# Mutating an antibody Fv against a DUF2188 protein

The target is a DUF2188 domain-containing protein from Hyphomicrobiales.

Target sequence: MKRDQHHVMPSPNGGWSVRQSGALRASRTFDKQADAVAYARDKLRKNGGELFVHGKDGTVRSHDTYAKQKFG

Starting Fv, with heavy (H:) and light (L:) chains each numbered sequentially: VH: QVQLVESGGGVVQPGRSLRLSCAASGFTFSSSIMHWVRQAPGKGLEWVAIIWDGGGSTYYADSVKGRFTISRDNSKNTLHLQMNSLRAEDTAIYYCARLDPLSSGKTVTYGFHVWGQGTTVTVSS VL: QSVLTQPPSVSEAPRQRVTISCSGSSSNIGSNLVNWYQQFPGKAPKLLIYYNNKRASGVSDRFSGSKSGTSASLAISGLQSEDEAYYYCAAGDSISDEMVFGGGTKLTVL

The predicted pose of the binder on its target:
């Protein structure tokens, strides 16, 4: 199975988008980068995967890996 | 074969304009994040501009803001750099470069794996 | 002047180890990931190291990267004549929103 990859990136109309790898469109858009990051982290903590946070210049500012949650 | 080929460089006087082109082949251009990076003679690398995939958001280095415009034509697999109000300090080899595509599903490095050969711009009286 | 500071040149004997330093600030190296590029004369740059310390595909394990605070370092062990090139560090800058590069370091193998 391929790991989920979520990207936080600038949106064309301003703000910040979260996009899953392989998706043609953002899954959600936010005014603030921190809110986009929090949204992506919530999904990744549950499902596992990777988070990439991008600057406007395209560079990866941070890269984090999340383990999938196990049954309790 | 993945390839980027720049063209449109030349010798021009200060204040004039040039338009650079970058022809892409061997990969899905429309989903690629594209950049221009330049290198003045005998000097290091300087980032110039980015155009994102998706909606095509663009960002520029302060040194070229207001004078240069990055654009893309996805139907022709070409990247462009319109350079207006050229100055002597714009003299450089101009490279187009591709970041890893977001849609690959592979481990993403976000480095410039693919570069063109460069095209030379000389701004001189 | 480049935003990131590298020594203009370094040299070392074959089979030895050399390090190339890259000094920045809290807004670039201190809070962003560092890449390293190799460039031979007349050629386009080639990615060596990404995410501070990960080698790009096909890059020898003689190359390694590290980062501490606002500085980064590229180490090359077992030096070979084929390693003679220019080496550039790069990072995003969170204040300017620009990718910034070091001025480059020329490596000579004696």
């Amino acid at each position: 199975m391929k790991r989920d990859q979520h990207h936080v990136m600038p949106s064309p109309n301003g703000g910040w988008s979260v996009r899953q790898s392989g998706a043609l469109r953002a899954s959600r858009t936010f005014d603030k980068q921190a809110d986009a990051v929090a949204y992506a982290r919530d999904k990744l903590r549950k499902n596992g995967g990777e988070l990439f946070v991008h600057g406007k210049d395209g560079t990866v500012r941070s890269h984090d890996t999340y383990a999938k949650q196990k049954f309790g | 074969q993945v390839q980027l080929v720049e063209s449109g460089g030349g010798v021009v006087q200060p204040g004039r304009s040039l338009r650079l082109s970058c022809a892409a082949s061997g990969f899905t251009f429309s989903s690629s994040i594209m950049h221009w990076v330049r290198q003045a003679p005998g000097k290091g690398l300087e980032w110039v501009a980015i155009i994102w995939d998706g909606g095509g958001s663009t960002y520029y280095a302060d040194s070229v803001k207001g004078r240069f415009t990055i654009s893309r034509d996805n139907s022709k697999n070409t990247l462009h750099l319109q350079m207006n109000s050229l100055r002597a300090e714009d003299t450089a080899i101009y490279y187009c470069a591709r970041l890893d595509p977001l849609s690959s599903g592979k481990t993403v490095t976000y480095g410039f794996h693919v570069w063109g050969q460069g095209t030379t711009v000389t701004v001189s009286s | 002047q480049s935003v990131l500071t590298q020594p203009p040149s370094v040299s070392e004997a074959p089979r030895q180890r050399v390090t190339i330093s890259c000094s920045g600030s809290s807004s670039n190296i201190g809070s962003n990931l560092v890449n390293w590029y190799q460039q031979f004369p007349g050629k386009a740059p080639k990615l060596l190291i990404y995410y501070n310390n990960k080698r790009a595909s096909g890059v020898s394990d003689r190359f390694s990267g590290s980062k501490s605070g606002t500085s980064a370092s590229l180490a090359i062990s077992g030096l070979q004549s084929e390693d003679e090139a220019y080496y550039y560090c790069a990072a995003g800058d969170s204040i300017s929103d620009e990718m910034v590069f070091g001025g480059g370091t020329k490596l000579t193998v004696l």

All structures and outcomes here are computed predictions, not measurements.

## 1. H:D53→K + L:S94→L

Let's talk about H:D53→K + L:S94→L. The pair hurts predicted binding. In the parent sequence, H:D53 in CDR-H2 forms a salt bridge with target R19, and L:S94 in CDR-L3 hydrogen-bonds to target R61. The mutant cannot be placed reliably. Lysine may repel the first arginine, and leucine's side chain cannot hydrogen-bond to the second, but neither effect is isolated. Both mutations are dropped.

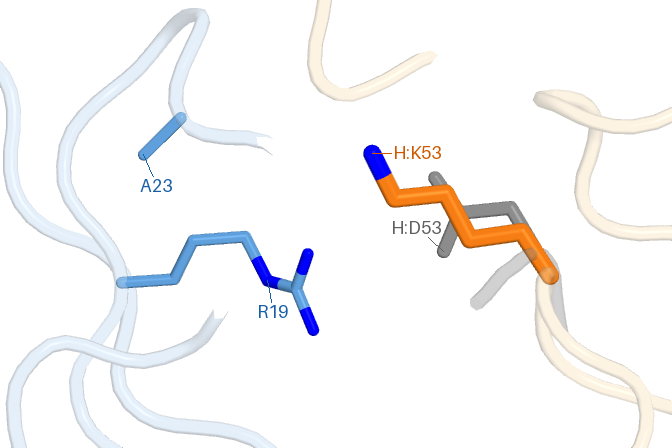
H:D53→K beside target R19 and A23, with the old side chain gray, the new one orange and target residues blue. These views use one predicted model apiece and draw its polar contacts as dashes; only those that persist from model to model count as bonds in the text.

## 2. L:G92→T

Consider L:G92→T. Predicted affinity falls far below that of the parent sequence. This CDR-L3 glycine lies at the edge of contact with target D57, T59 and R61, and with threonine no dependable binding mode emerges. There may be no room for a branched side chain. Glycine stays.

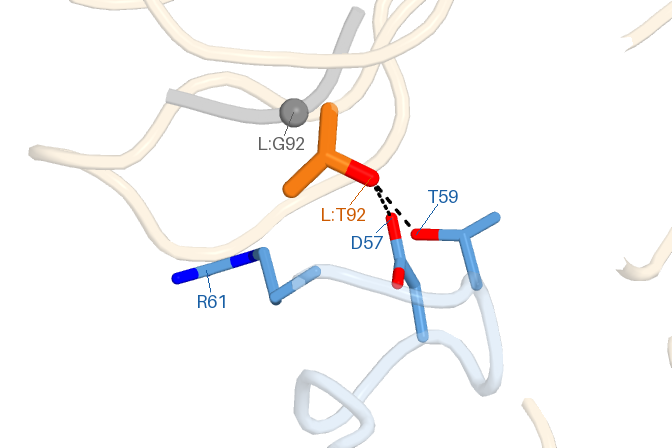
L:G92→T with target D57, T59 and R61.

## 3. H:S57→P + H:K106→Q

The modelled effect of H:S57→P + H:K106→Q is improved target engagement. In CDR-H2, serine only grazes target S11 and P12, whereas proline rests against P10, S11 and P12. In CDR-H3, glutamine keeps lysine's backbone hydrogen bond to target Q5, and H:L102 gains one to the backbone of target G22.

The nonpolar ring plausibly suits this proline-rich patch, although either mutation could contribute. Both enter the parent sequence.

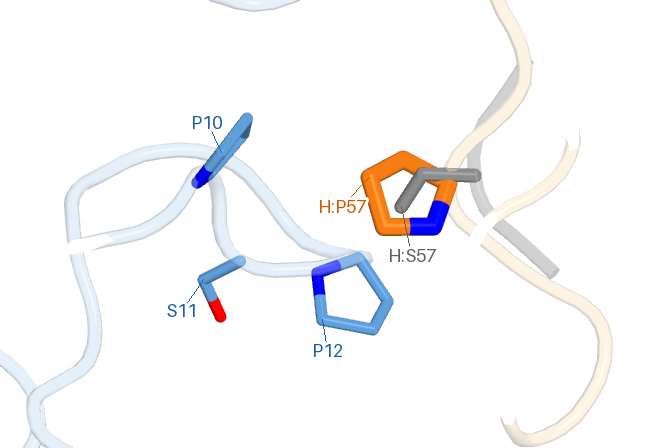
H:S57→P with target P10, S11 and P12.

## 4. L:D97→R

If L:D97→R is introduced, binding is expected to weaken sharply. The CDR-L3 aspartate lies against target K56, while the mutant has no trustworthy placement. Putting a positive charge beside that lysine probably turns attraction into repulsion. We keep aspartate.

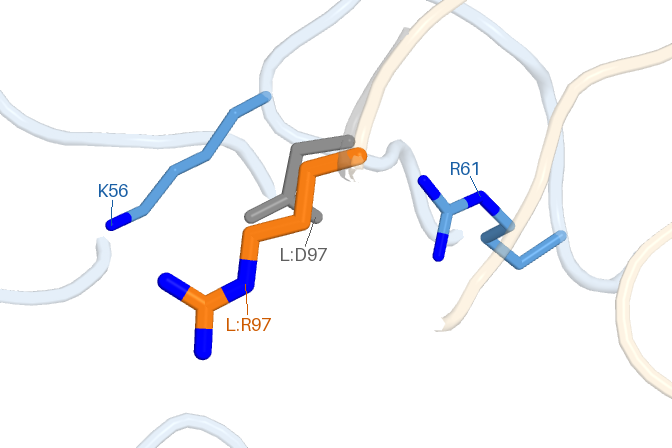
L:D97→R with target K56 and R61.

## 5. L:N32→G

Let's talk about L:N32→G. It helps predicted binding. This CDR-L1 asparagine hydrogen-bonds to target R61 in the starting model, but only brushes it in the current parent sequence. Glycine does the same, so the contacts do not explain the gain. The mutation is carried forward.

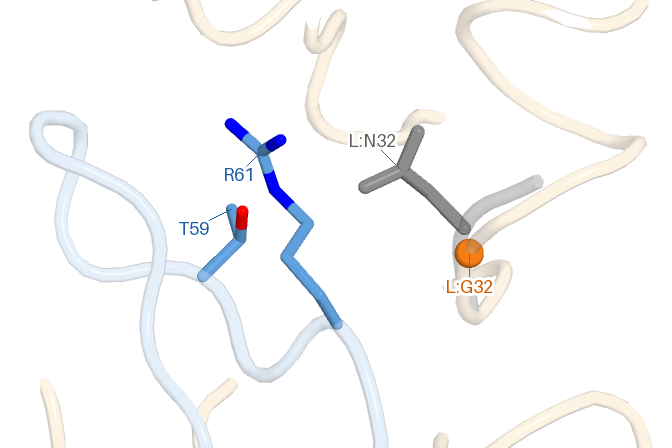
L:N32→G with target T59 and R61.

## 6. L:Y51→E

Consider L:Y51→E. Relative to the parent sequence, predicted affinity rises. The CDR-L2 tyrosine leans on target V60 and H63. Glutamate gives up V60 but stays against H63 and adds a hydrogen bond to it, suggesting that this histidine favors a polar partner. Elsewhere, H:L99 loses its packing against target G58, and H:L102 its bond to target G22. Glutamate joins the parent sequence.

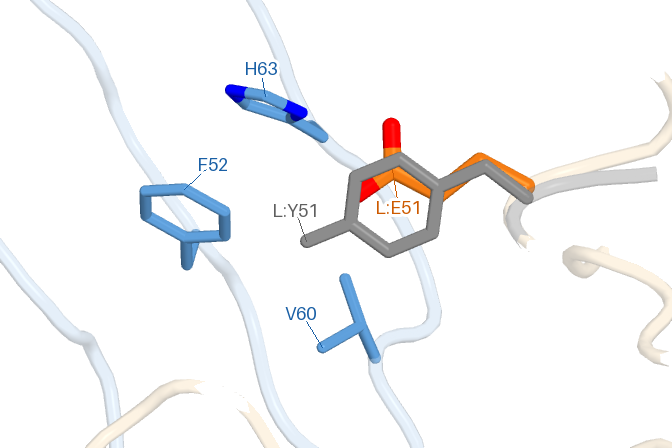
L:Y51→E with target F52, V60 and H63.

## 7. H:P57→D

The computed effect of H:P57→D is reduced target engagement. Proline covers target P10, S11 and P12, but aspartate reaches only P12. H:L99 regains target G58 without making up the difference. Close packing seems to matter more here than a polar group, and proline remains.

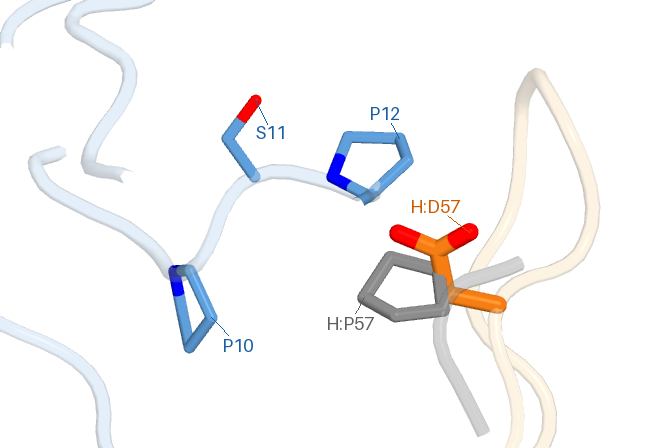
H:P57→D with target P10, S11 and P12.

## 8. H:S104→N + H:Y110→H

If H:S104→N + H:Y110→H is introduced, predicted binding stays about the same. Neither CDR-H3 position contacts the target consistently in the parent sequence. In the mutant, asparagine meets target L24, histidine meets target F52 and V60, and H:D100 settles against target G58. Extra contacts need not mean a better design, and neither mutation is kept.

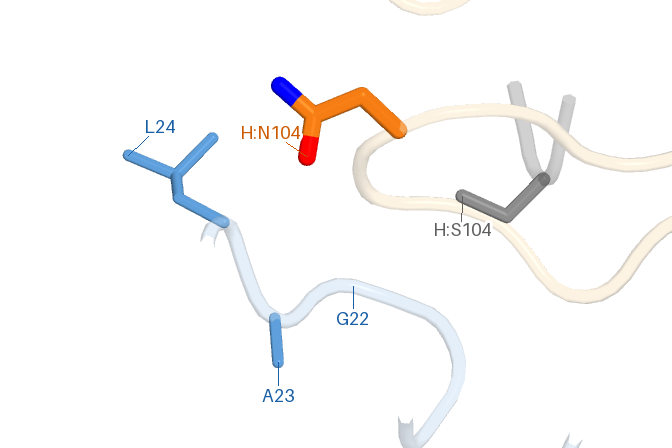
H:S104→N with target G22, A23 and L24, the parent binder superimposed on the mutant's pose.

## 9. H:W52→Y + L:G92→D

Let's talk about H:W52→Y + L:G92→D. The pair severely hurts predicted binding. In CDR-H2, H:W52 spans target M9, P10, H54 and G58 and hydrogen-bonds to the K56 backbone, while L:G92 skims target D57, T59 and R61. The mutant finds no reliable pose.

Tyrosine may cover too little surface, and aspartate may crowd or repel target D57. Since changing L:G92 alone is already very costly in mutant 2, we cannot single out tyrosine. Both are discarded.

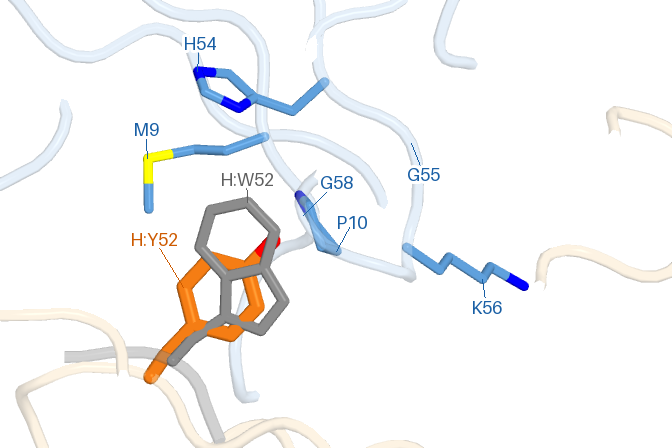
H:W52→Y with target M9, P10, H54, G55, K56 and G58, the mutant superimposed on the parent's pose.

## 10. H:D100→N + L:D97→T

Consider H:D100→N + L:D97→T. Modelled affinity is lower than for the parent sequence. H:D100 hardly reaches target G58, whereas asparagine packs against it and hydrogen-bonds to its backbone. Threonine, however, trades the contact between L:D97 and target K56 for glancing ones with target D57 and R61. Losing the acid beside the lysine may dominate, consistent with mutant 4, though the two effects are not separated. Neither mutation is retained.

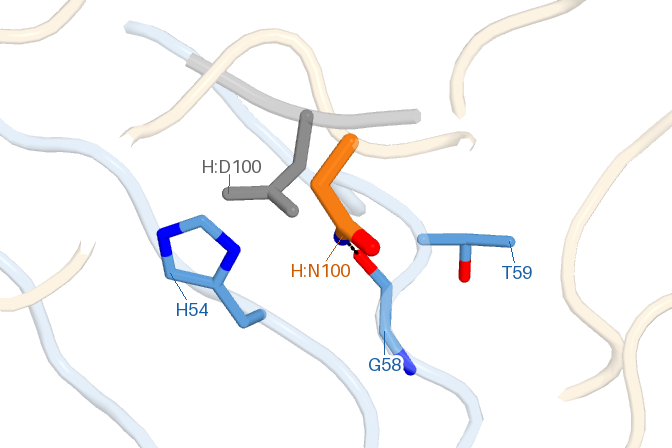
H:D100→N with target H54, G58 and T59.

## 11. L:G32→D + L:E98→N

The predicted effect of L:G32→D + L:E98→N is greatly reduced target engagement. Where glycine only brushes target R61, aspartate packs against it, forms a salt bridge and hydrogen-bonds to target T59. The residue at L:98, in CDR-L3, has marginal contact with target D57 either way. The binder also shifts, so these attractive local bonds may come at the expense of overall fit. The parent sequence stands.

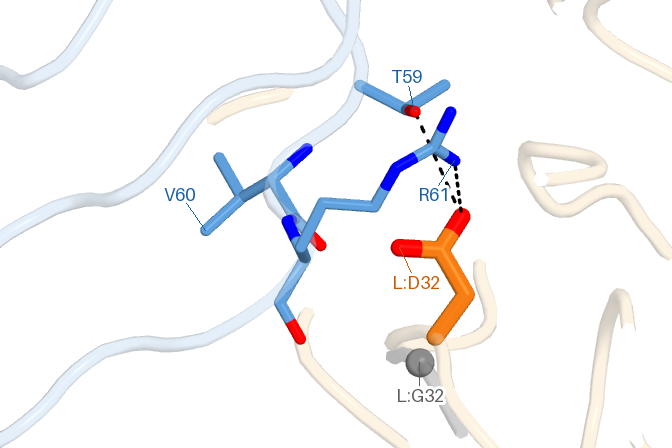
L:G32→D with target T59, V60 and R61.

## 12. L:G92→K

If L:G92→K is introduced, predicted binding weakens greatly. Glycine sits just within reach of target D57, T59 and R61, but the lysine mutant cannot be positioned with confidence. A charge complementary to target D57 brings no rescue, which points toward limited space or a backbone requirement. Lysine is rejected.

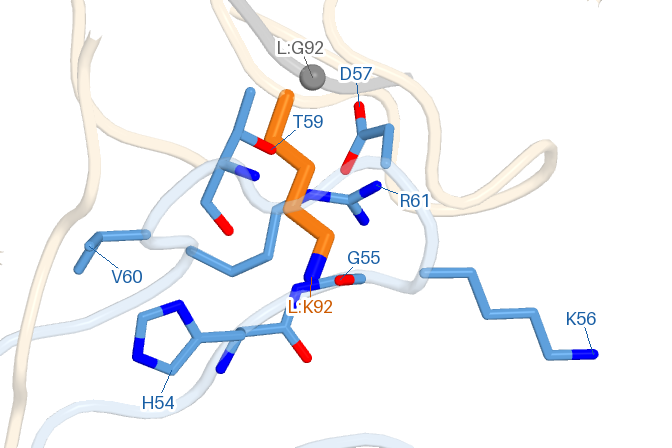
L:G92→K with target H54, G55, K56, D57, T59, V60 and R61, the mutant superimposed on the parent's pose.

## 13. H:S104→N

Let's talk about H:S104→N alone. It leaves predicted binding essentially unchanged. Serine has no consistent partner, and asparagine merely grazes target G22 and A23. Together with mutant 8, this suggests a peripheral position. Serine stays.

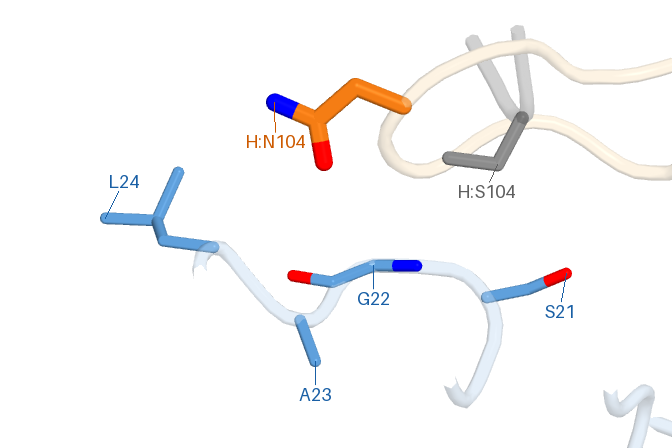
H:S104→N with target S21, G22, A23 and L24.

## 14. L:L33→G

Consider L:L33→G. Computed affinity drops relative to the parent sequence. This CDR-L1 leucine lies across target V60, R61 and S62, while glycine scarcely reaches V60. H:L99, H:L102 and H:V108 gain contacts with target G58, G22 and F52, respectively, but apparently cannot replace the missing side chain. We keep leucine.

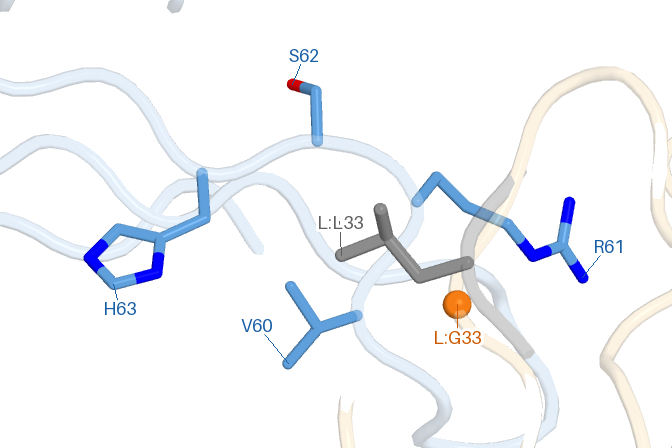
L:L33→G with target V60, R61, S62 and H63.

## 15. L:L33→N

The modelled effect of L:L33→N is reduced target engagement. Asparagine exchanges leucine's packing along target V60, R61 and S62 for a hydrogen bond to the V60 backbone. The side chains are similar in size, so nonpolar surface seems to count. The mutation is dropped.

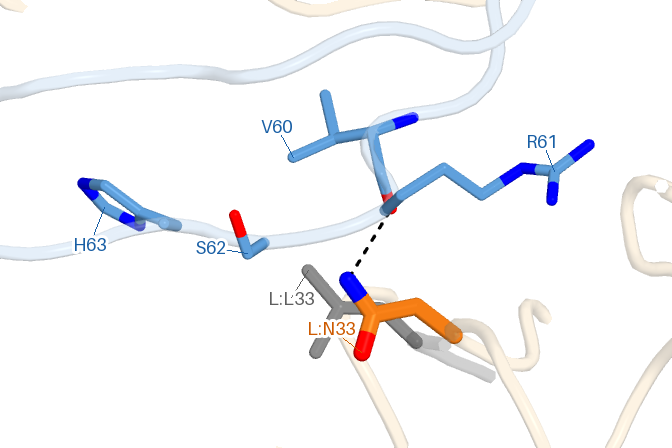
L:L33→N with target V60, R61, S62 and H63.

## 16. L:L33→V

If L:L33→V is introduced, binding is predicted to weaken. Valine holds target V60 but loses R61 and S62. Elsewhere, H:L99 packs against target G58, while H:L102 and H:Y110 hydrogen-bond to target G22 and H7, respectively. Hydrophobicity without leucine's reach appears insufficient, and leucine stays.

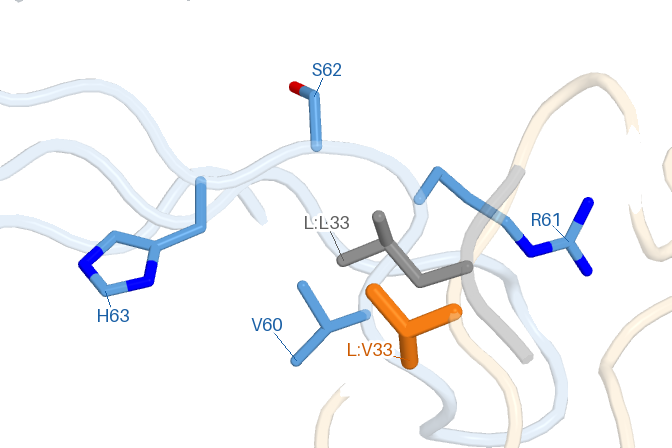
L:L33→V with target V60, R61, S62 and H63.

## 17. L:G92→P

Let's talk about L:G92→P. It badly hurts predicted binding. In place of glycine's faint contacts with target D57, T59 and R61, proline presses on R61, and the heavy-chain contacts gained in mutant 16 appear again. These gains do not explain the loss, though proline may restrict a backbone shape that glycine allows. The parent sequence is unchanged.

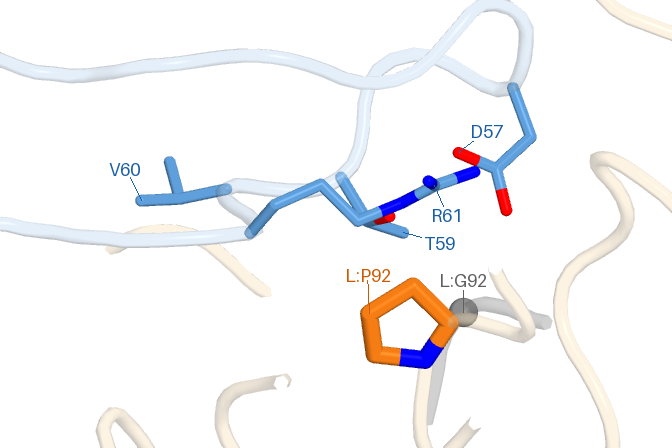
L:G92→P with target D57, T59, V60 and R61.

## The resulting design

The best design is mutant 6, which carries H:S57→P + H:K106→Q + L:N32→G + L:Y51→E. Its predicted binding is far better than that of the starting Fv, and its interface is modelled with moderate confidence.

Final sequence: VH: QVQLVESGGGVVQPGRSLRLSCAASGFTFSSSIMHWVRQAPGKGLEWVAIIWDGGGPTYYADSVKGRFTISRDNSKNTLHLQMNSLRAEDTAIYYCARLDPLSSGQTVTYGFHVWGQGTTVTVSS VL: QSVLTQPPSVSEAPRQRVTISCSGSSSNIGSGLVNWYQQFPGKAPKLLIYENNKRASGVSDRFSGSKSGTSASLAISGLQSEDEAYYYCAAGDSISDEMVFGGGTKLTVL

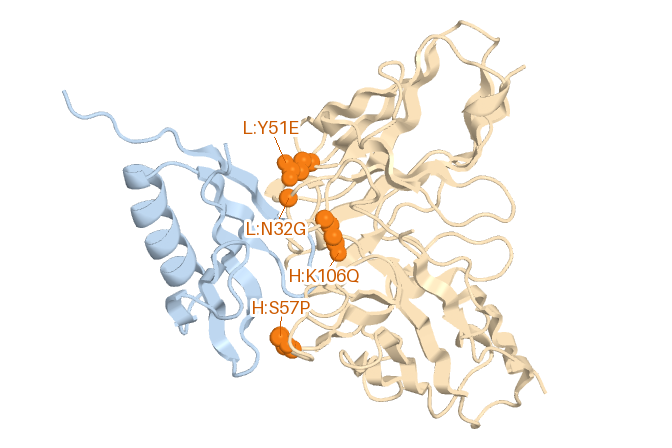
The final complex, with the target pale blue, the binder pale orange and side chains that differ from the start as orange spheres.

## What this target wants from a binder

The predictions favor well-fitted nonpolar side chains: proline at H:57 against target P10 to P12, and leucine at L:33 across target V60 to S62. H:W52 spans target M9, P10, H54 and G58, although it is never changed alone. Untested support comes from H:W47, H:I50 and L:M99 around target D57, and from packing by H:Y59, H:P101 and H:L102.

They also favor acids in particular places: L:E51 at target H63, L:D97 beside target K56 and, less certainly, H:D53 opposite target R19. Near target R61, glycine is preferred at L:32 and especially at L:92.

In these models, the changes to avoid are adding a side chain at L:92, making L:33 shorter or polar, putting aspartate at H:57 and placing a positive charge beside target K56. A new hydrogen bond or salt bridge is not by itself a reason to expect stronger binding.